The target is a transcriptional regulator.

Target sequence: MSDASDNKSYDWDLIERLLHEVQNSADKAFAPRKYAEEHAAAKAAEGESAGNLDTLKSQAADLEALLLKRGFIESRPEEEGGNGENFVLTPRGSRLLAMIDSGIPGDTGPRQALDNLADPLDPEKFDSIASQPQTSPGAI

Starting minibinder sequence: MSKRQRLIIRQVLRKWKYNPEENYLVIKNYFTPEELEEFLRNNKQYPEEFRRFLREILRRLKQ

Predicted starting complex, target first:
């Protein structure tokens, strides 16, 4: 049954990979299009389609811009290896990563909670749901 | 291979580059060396770098 509102549908596996690469980006440029290629290869290995690769690369670049604009990532300080082309997670970004990269194998509860929102990357909506016990890492 | 083991492989496949020691411990906790050998033998579709990572884990598990 279709939802009463239009929901933004996000590829949480891709976002998870991007957020991990933010943490790994000291001393190198952040390269979302390369990470999209790696995401597609992982999906293909599982027998899943990632869709058109050029579209996926564009989506990854758009996600970089979105995550930056909405305060999930920010420019890496020069004293921490910043080079004008790399980032760090903000507390909001770290919380998002913790929710979508559950430490419990097969736990989709936090991702499902995000998917029930109209726009789970709206900062106010995200901060609200991220503070709830059923969406916290380690909540069972 | 169990359902939980399949989910673990999917999880590790997405992030094995970022925390290799953590992913080693995850594999160690859910696979015997024999199960990991069987996985590698039967699943050659995975990226070569990932398969190489799993072979290194296997080497460590046999020490």
């Amino acid at each position: 049954m279709s939802d009463a509102s239009d929901n933004k549908s996000y590829d949480w596996d891709l976002i998870e990979r991007l957020l991990h690469e933010v943490q790994n980006s000291a001393d190198k440029a952040f390269a979302p299009r390369k990470y999209a290629e790696e995401h597609a290869a992982a999906k293909a290995a599982e027998g899943e389609s990632a869709g058109n690769l050029d579209t996926l690369k564009s989506q990854a670049a758009d996600l970089e811009a979105l995550l930056l604009k909405r305060g999930f990532i920010e420019s890496r300080p020069e004293e921490e290896g910043g080079n004008g082309e790399n980032f760090v997670l903000t507390p909001r970004g770290s919380r998002l990563l913790a929710m979508i990269d559950s430490g419990i194998p097969g736990d989709t509860g936090p991702r499902q909670a995000l998917d029930n929102l109209a726009d789970p990357l709206d900062p106010e909506k995200f901060d609200s749901i991220a503070s709830q016990p059923q969406t916290s890492p380690g909540a069972i | 291979m169990s359902k939980r083991q399949r989910l673990i492989i999917r999880q590790v496949l997405r992030k094995w580059k970022y925390n290799p020691e953590e992913n080693y411990l995850v594999i160690k906790n859910y696979f015997t060396p024999e199960e990991l050998e069987e996985f590698l033998r039967n699943n050659k579709q995975y990226p070569e770098e990932f398969r190489r990572f799993l072979r290194e884990i296997l080497r460590r598990l046999k020490q």

The structures and binding effects below are a prediction model's presumably sensible estimates, and none has been measured.

Lys15Ala, in the binder's first helix, is computed to be unfavorable compared with the starting design, which serves as the initial reference. Neither sequence can be placed reliably on the target, so there are no contacts to explain the cost of removing this positive charge.

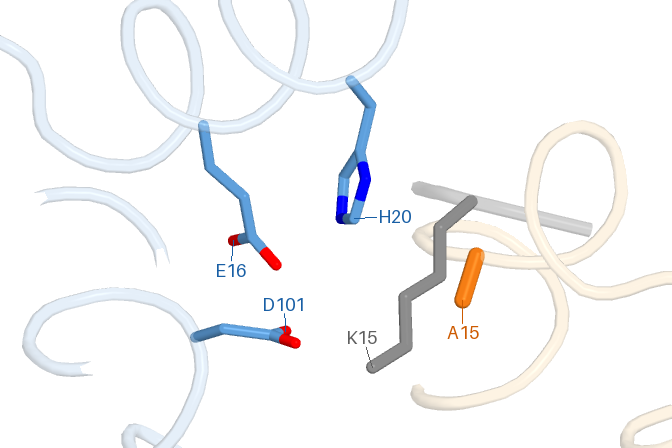
Lys15Ala near target Glu16, His20 and Asp101, with the old side chain in gray, the new one in orange and target residues in blue. The close-ups each come from a single predicted structure, whose polar contacts are dashed; a bond that most other predictions lack is treated as absent in the text.

Gln45Val is also expected to reduce affinity. It puts a branched hydrophobic side chain in place of a polar amide in a binder loop, but the binding geometry stays uncertain, and so does the cause.

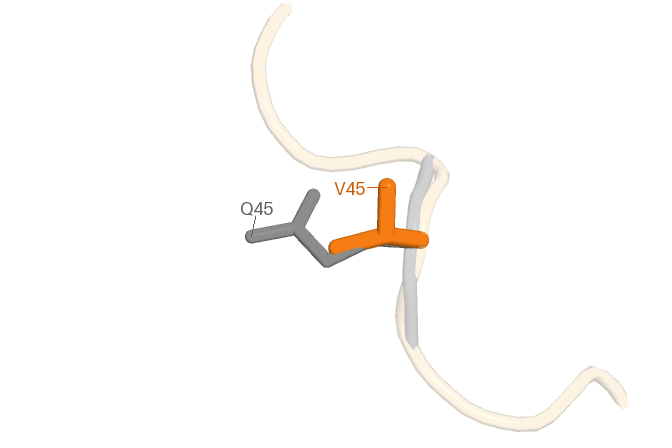
Gln45Val, with the old binder laid onto the new pose and no target residue close enough to draw.

Back in the first helix, Leu7Tyr is computed to be unfavorable. The larger aromatic side chain leaves the binder without a well-defined position on the target, and the starting design remains the reference.

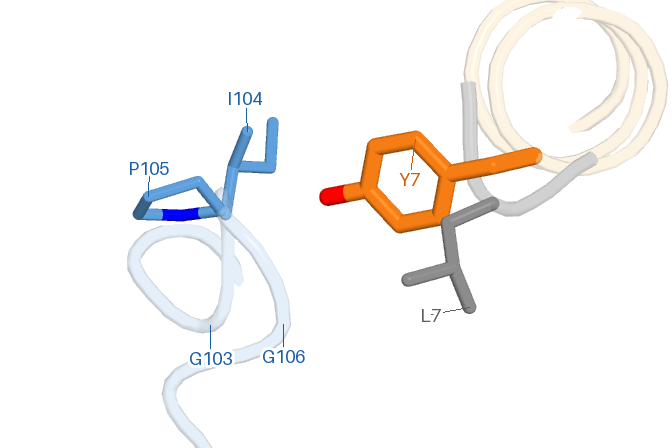
Leu7Tyr beside target Gly103, Ile104, Pro105 and Gly106.

Glu22Arg, in the second helix, is expected to enhance affinity, and this variant becomes the reference. The binder now adopts a credible pose, although Arg22 has no consistent partner in it. Direct contacts therefore don't explain the gain. One plausible reading is that swapping a negative charge for a positive one suits a target rich in acidic residues.

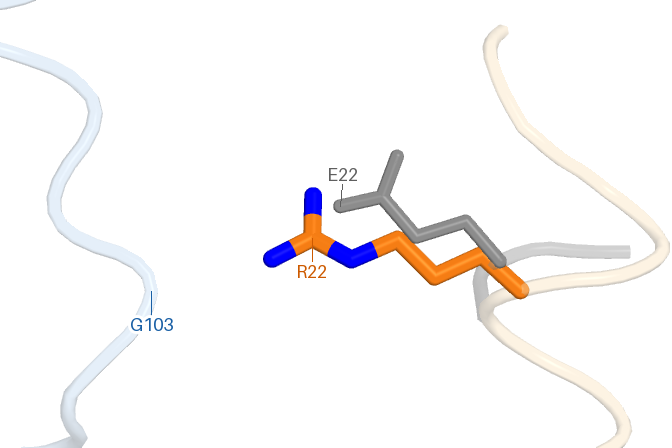
Glu22Arg with target Gly103.

On that background, Tyr46Pro is computed to be strongly unfavorable. The binder's loop tyrosine rests against target Ala45 and Glu46 and hydrogen-bonds to the glutamate, whereas with proline the whole pose becomes unreliable. Proline has neither the aromatic ring nor the hydroxyl, and it also restricts the backbone, so several effects may contribute.

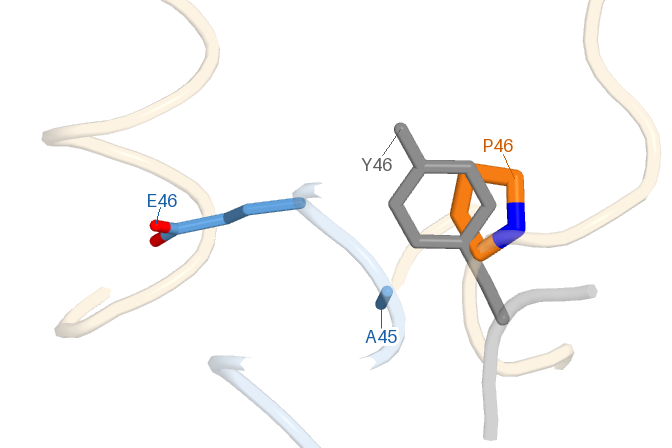
Tyr46Pro next to target Ala45 and Glu46.

Arg4Lys is expected to leave affinity about the same, and is not kept. Arg4, early in the first helix, only grazes target Pro105, and lysine makes no lasting contact. Binder Lys15 does gain a contact with target Asp101, without a net benefit. A swap that preserves charge at the edge of the interface seems to matter little.

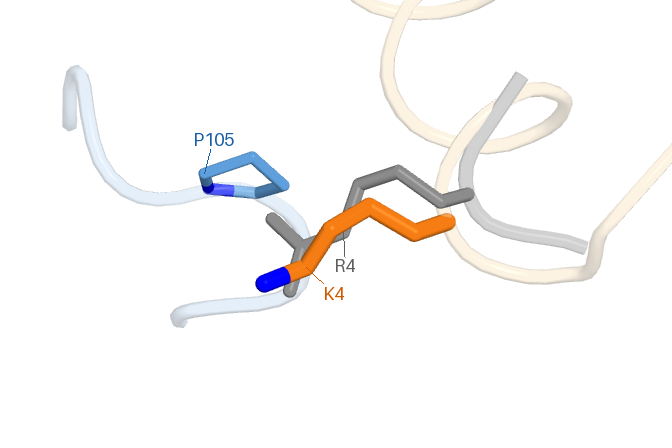
Arg4Lys near target Pro105.

A large reduction in affinity is expected from Tyr18Ser. In the reference, this first-helix tyrosine lies against target His20 and Glu21 and forms a hydrogen bond with Glu21. The serine variant cannot be placed with confidence. Serine keeps a hydroxyl, but is probably too short to reach the same partner or cover the same surface.

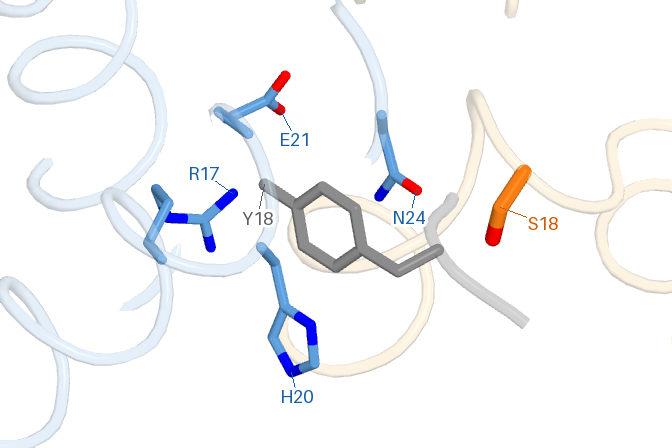
Tyr18Ser facing target Arg17, His20, Glu21 and Asn24.

Leu7Phe is computed to be unfavorable. Binder Leu7 sits against target Pro105, and the defined pose disappears with phenylalanine. Both side chains are hydrophobic, which suggests that the bulk or shape of the ring is the problem.

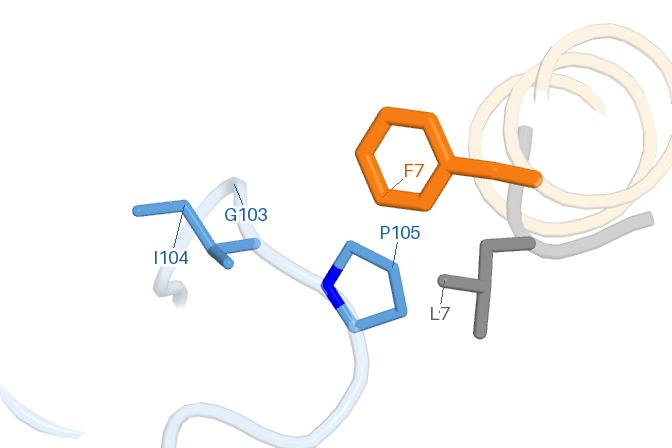
Leu7Phe beside target Gly103, Ile104 and Pro105.

Tyr18Trp is expected to reduce affinity, though less severely than serine at this position. The contacts with target His20 and Glu21 again give way to an uncertain pose. Tryptophan offers an aromatic surface, but it is larger and lacks the hydroxyl, so the site seems to prefer tyrosine's particular combination of shape and hydrogen bonding.

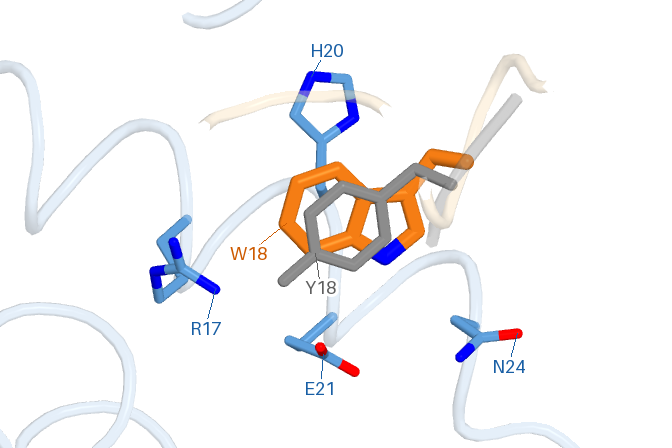
Tyr18Trp facing target Arg17, His20, Glu21 and Asn24.

Ile8Ala is computed to be strongly favorable and joins Glu22Arg in the reference. Isoleucine at this first-helix position only brushes target Pro105, while the smaller alanine packs against it. Along the same helix, binder Arg10 gains a salt bridge to target Asp13, and binder Gln11 a hydrogen bond to the backbone of target Gly103. Binder Arg14 now meets target Ala42 and is no longer close to the like charge of target Arg111. Trimming the side chain probably lets the whole helix seat better, so that its neighbors supply much of the gain.

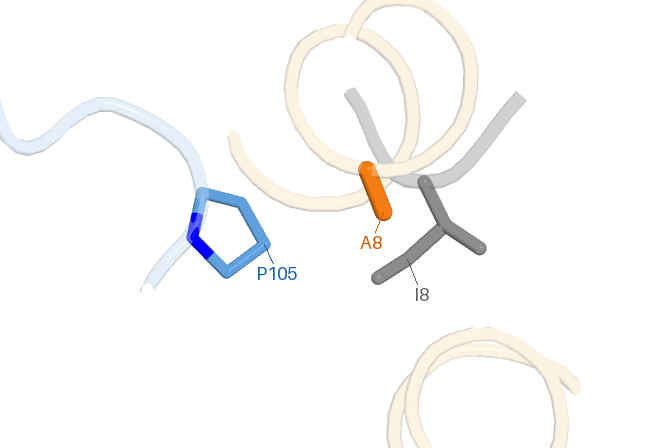
Ile8Ala with target Pro105.

Against this new reference, Val26Thr is expected to reduce affinity. Either residue, on the binder's second helix, makes only glancing contact with target Gly103 and Pro105. The losses appear elsewhere: binder Arg10, Arg14 and Tyr46 give up contacts with target Asp13, Ala42 and Glu46, respectively. The added hydroxyl may shift how the binder sits, but the local contacts don't show how.

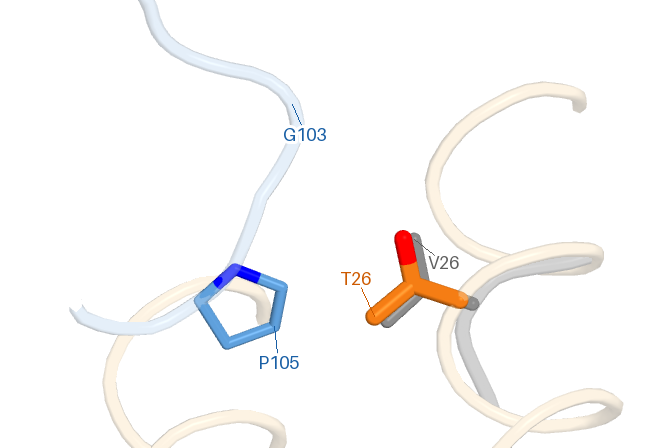
Val26Thr near target Gly103 and Pro105.

Gln11Val is computed to be highly unfavorable. Binder Gln11 touches target Gly103 and Pro105 and hydrogen-bonds to the Gly103 backbone, while valine retains only the proline contact. Binder Leu7 also loses target Gly106, and the Arg10 salt bridge and Arg14 packing gained with Ile8Ala disappear. A short, branched, nonpolar side chain apparently cannot reach far enough along this target loop.

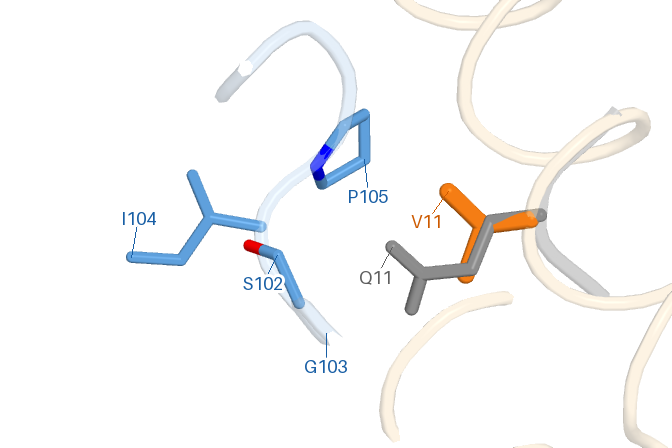
Gln11Val against target Ser102, Gly103, Ile104 and Pro105.

Reduced affinity is expected for Tyr46Lys. Lysine trades the ring's packing against target Ala45 and Glu46 for a hydrogen bond to the Ala45 backbone. Binder Leu13, Arg14 and Arg22 find new contacts, but the Arg10 salt bridge to target Asp13 goes, as does the packing of binder Arg14 and Gln45 against target Ala42 and Ala45. The new interactions seem not to repay those losses.

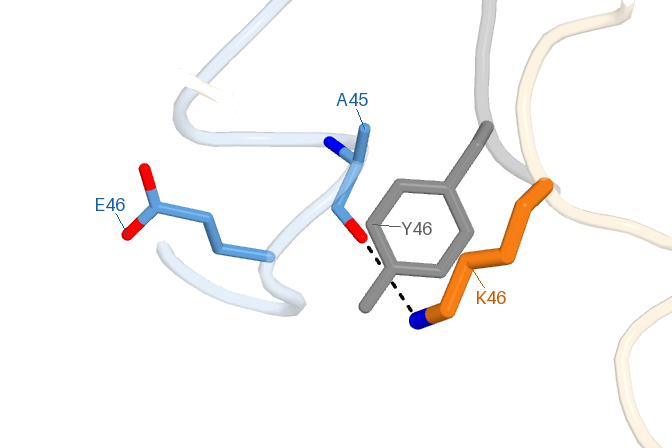
Tyr46Lys next to target Ala45 and Glu46.

In the same binder loop, Gln45Tyr is expected to reduce affinity sharply. Glutamine leans on target Ala45, whereas tyrosine finds no stable partner. The salt bridges from binder Arg10 and Lys17 to target Asp13 and Glu38 are lost, along with the contact between binder Arg14 and target Ala42. The bulky ring may disturb the fit well beyond its own position.

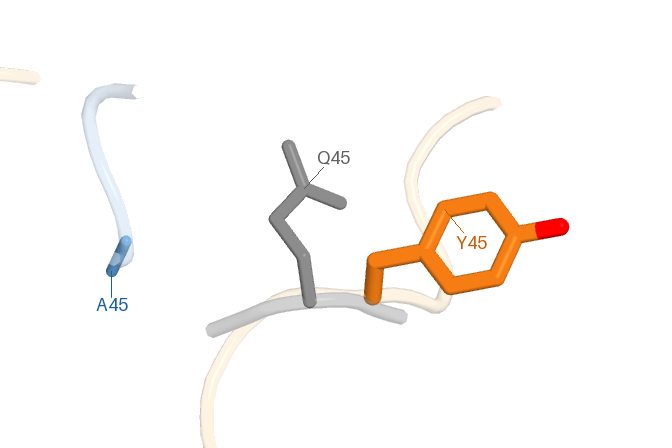
Gln45Tyr with target Ala45.

Gln11His is computed to be favorable and is carried into the reference. Histidine gives up the hydrogen bond to the target backbone but lies across Gly103, Ile104 and Pro105, of which Ile104 is a new partner. Binder Leu7 and Lys15 lose their packing against target Pro105 and Glu16. Taken with the valine result, this suggests that covering the loop matters more than keeping that particular hydrogen bond.

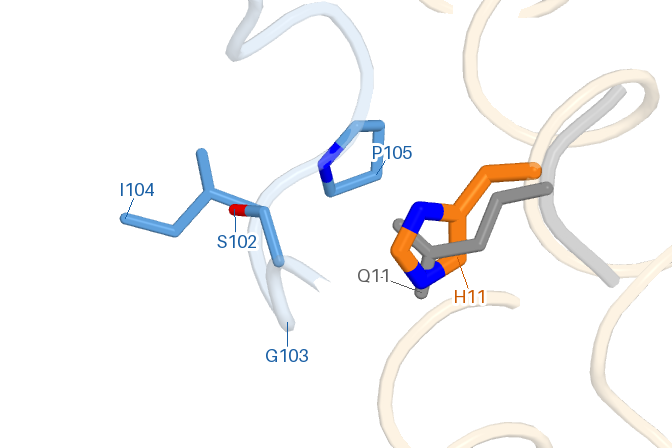
Gln11His against target Ser102, Gly103, Ile104 and Pro105.

With His11 in place, Tyr46Lys is again computed to be unfavorable. As before, a hydrogen bond to the backbone of target Ala45 replaces the ring's packing. Binder Ala8 and Leu13 gain contacts, but binder His11 loses target Ile104, binder Gln45 loses target Ala45, and binder Arg14 approaches the like charge of target Lys43. The same outcome on two backgrounds strengthens the case for tyrosine here.

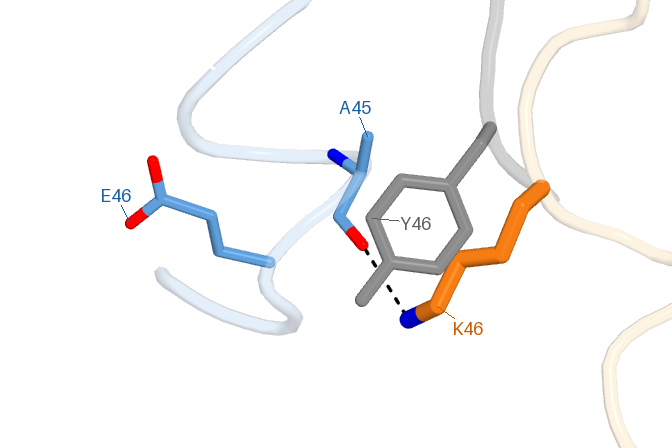
Tyr46Lys on the His11 background, next to target Ala45 and Glu46.

The best variant overall is Ile8Ala/Gln11His/Glu22Arg. It has a confidently predicted interface and is computed to be far more favorable than the starting design.

Its sequence: MSKRQRLAIRHVLRKWKYNPERNYLVIKNYFTPEELEEFLRNNKQYPEEFRRFLREILRRLKQ

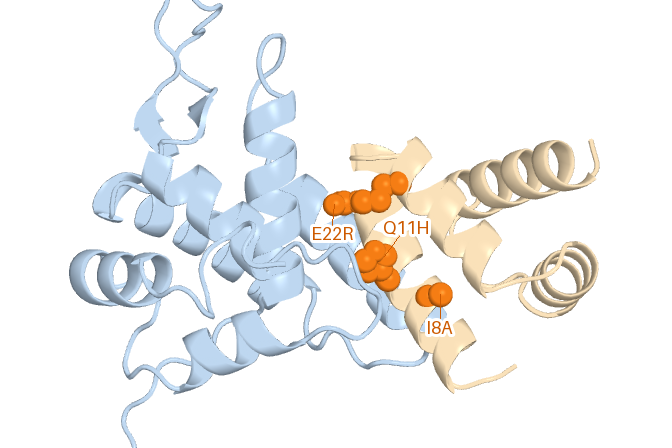
The whole final complex, with the target in pale blue, the binder in pale orange and the side chains that differ from the start as orange spheres.

The predictions favor a binder that fits closely around the target loop from Gly103 to Gly106. That means a small residue at binder position 8, histidine at 11, leucine rather than an aromatic at 7, and valine rather than threonine at 26, with binder Tyr30 also resting on target Pro105. Against the target's helices, they favor tyrosine at binder position 18, facing target His20 and Glu21, and at 46, facing target Ala45 and Glu46, with binder Gln45 and Leu13 packing nearby.

They also favor positive charge opposite the target's acidic residues. In the final model, binder Arg10 pairs with target Glu48, and likewise Arg14 with Asp13, Lys15 with Glu16 and Asp101, Lys17 with Glu38, and Arg22 with Asp101. Of these binder positions only 15 and 22 are varied, and Lys15 also sits near the like charge of target Arg111. On the binder, the predictions argue against glutamate at 22, isoleucine at 8, valine at 11, alanine at 15, valine or tyrosine at 45, and every replacement tried for Tyr18 and Tyr46.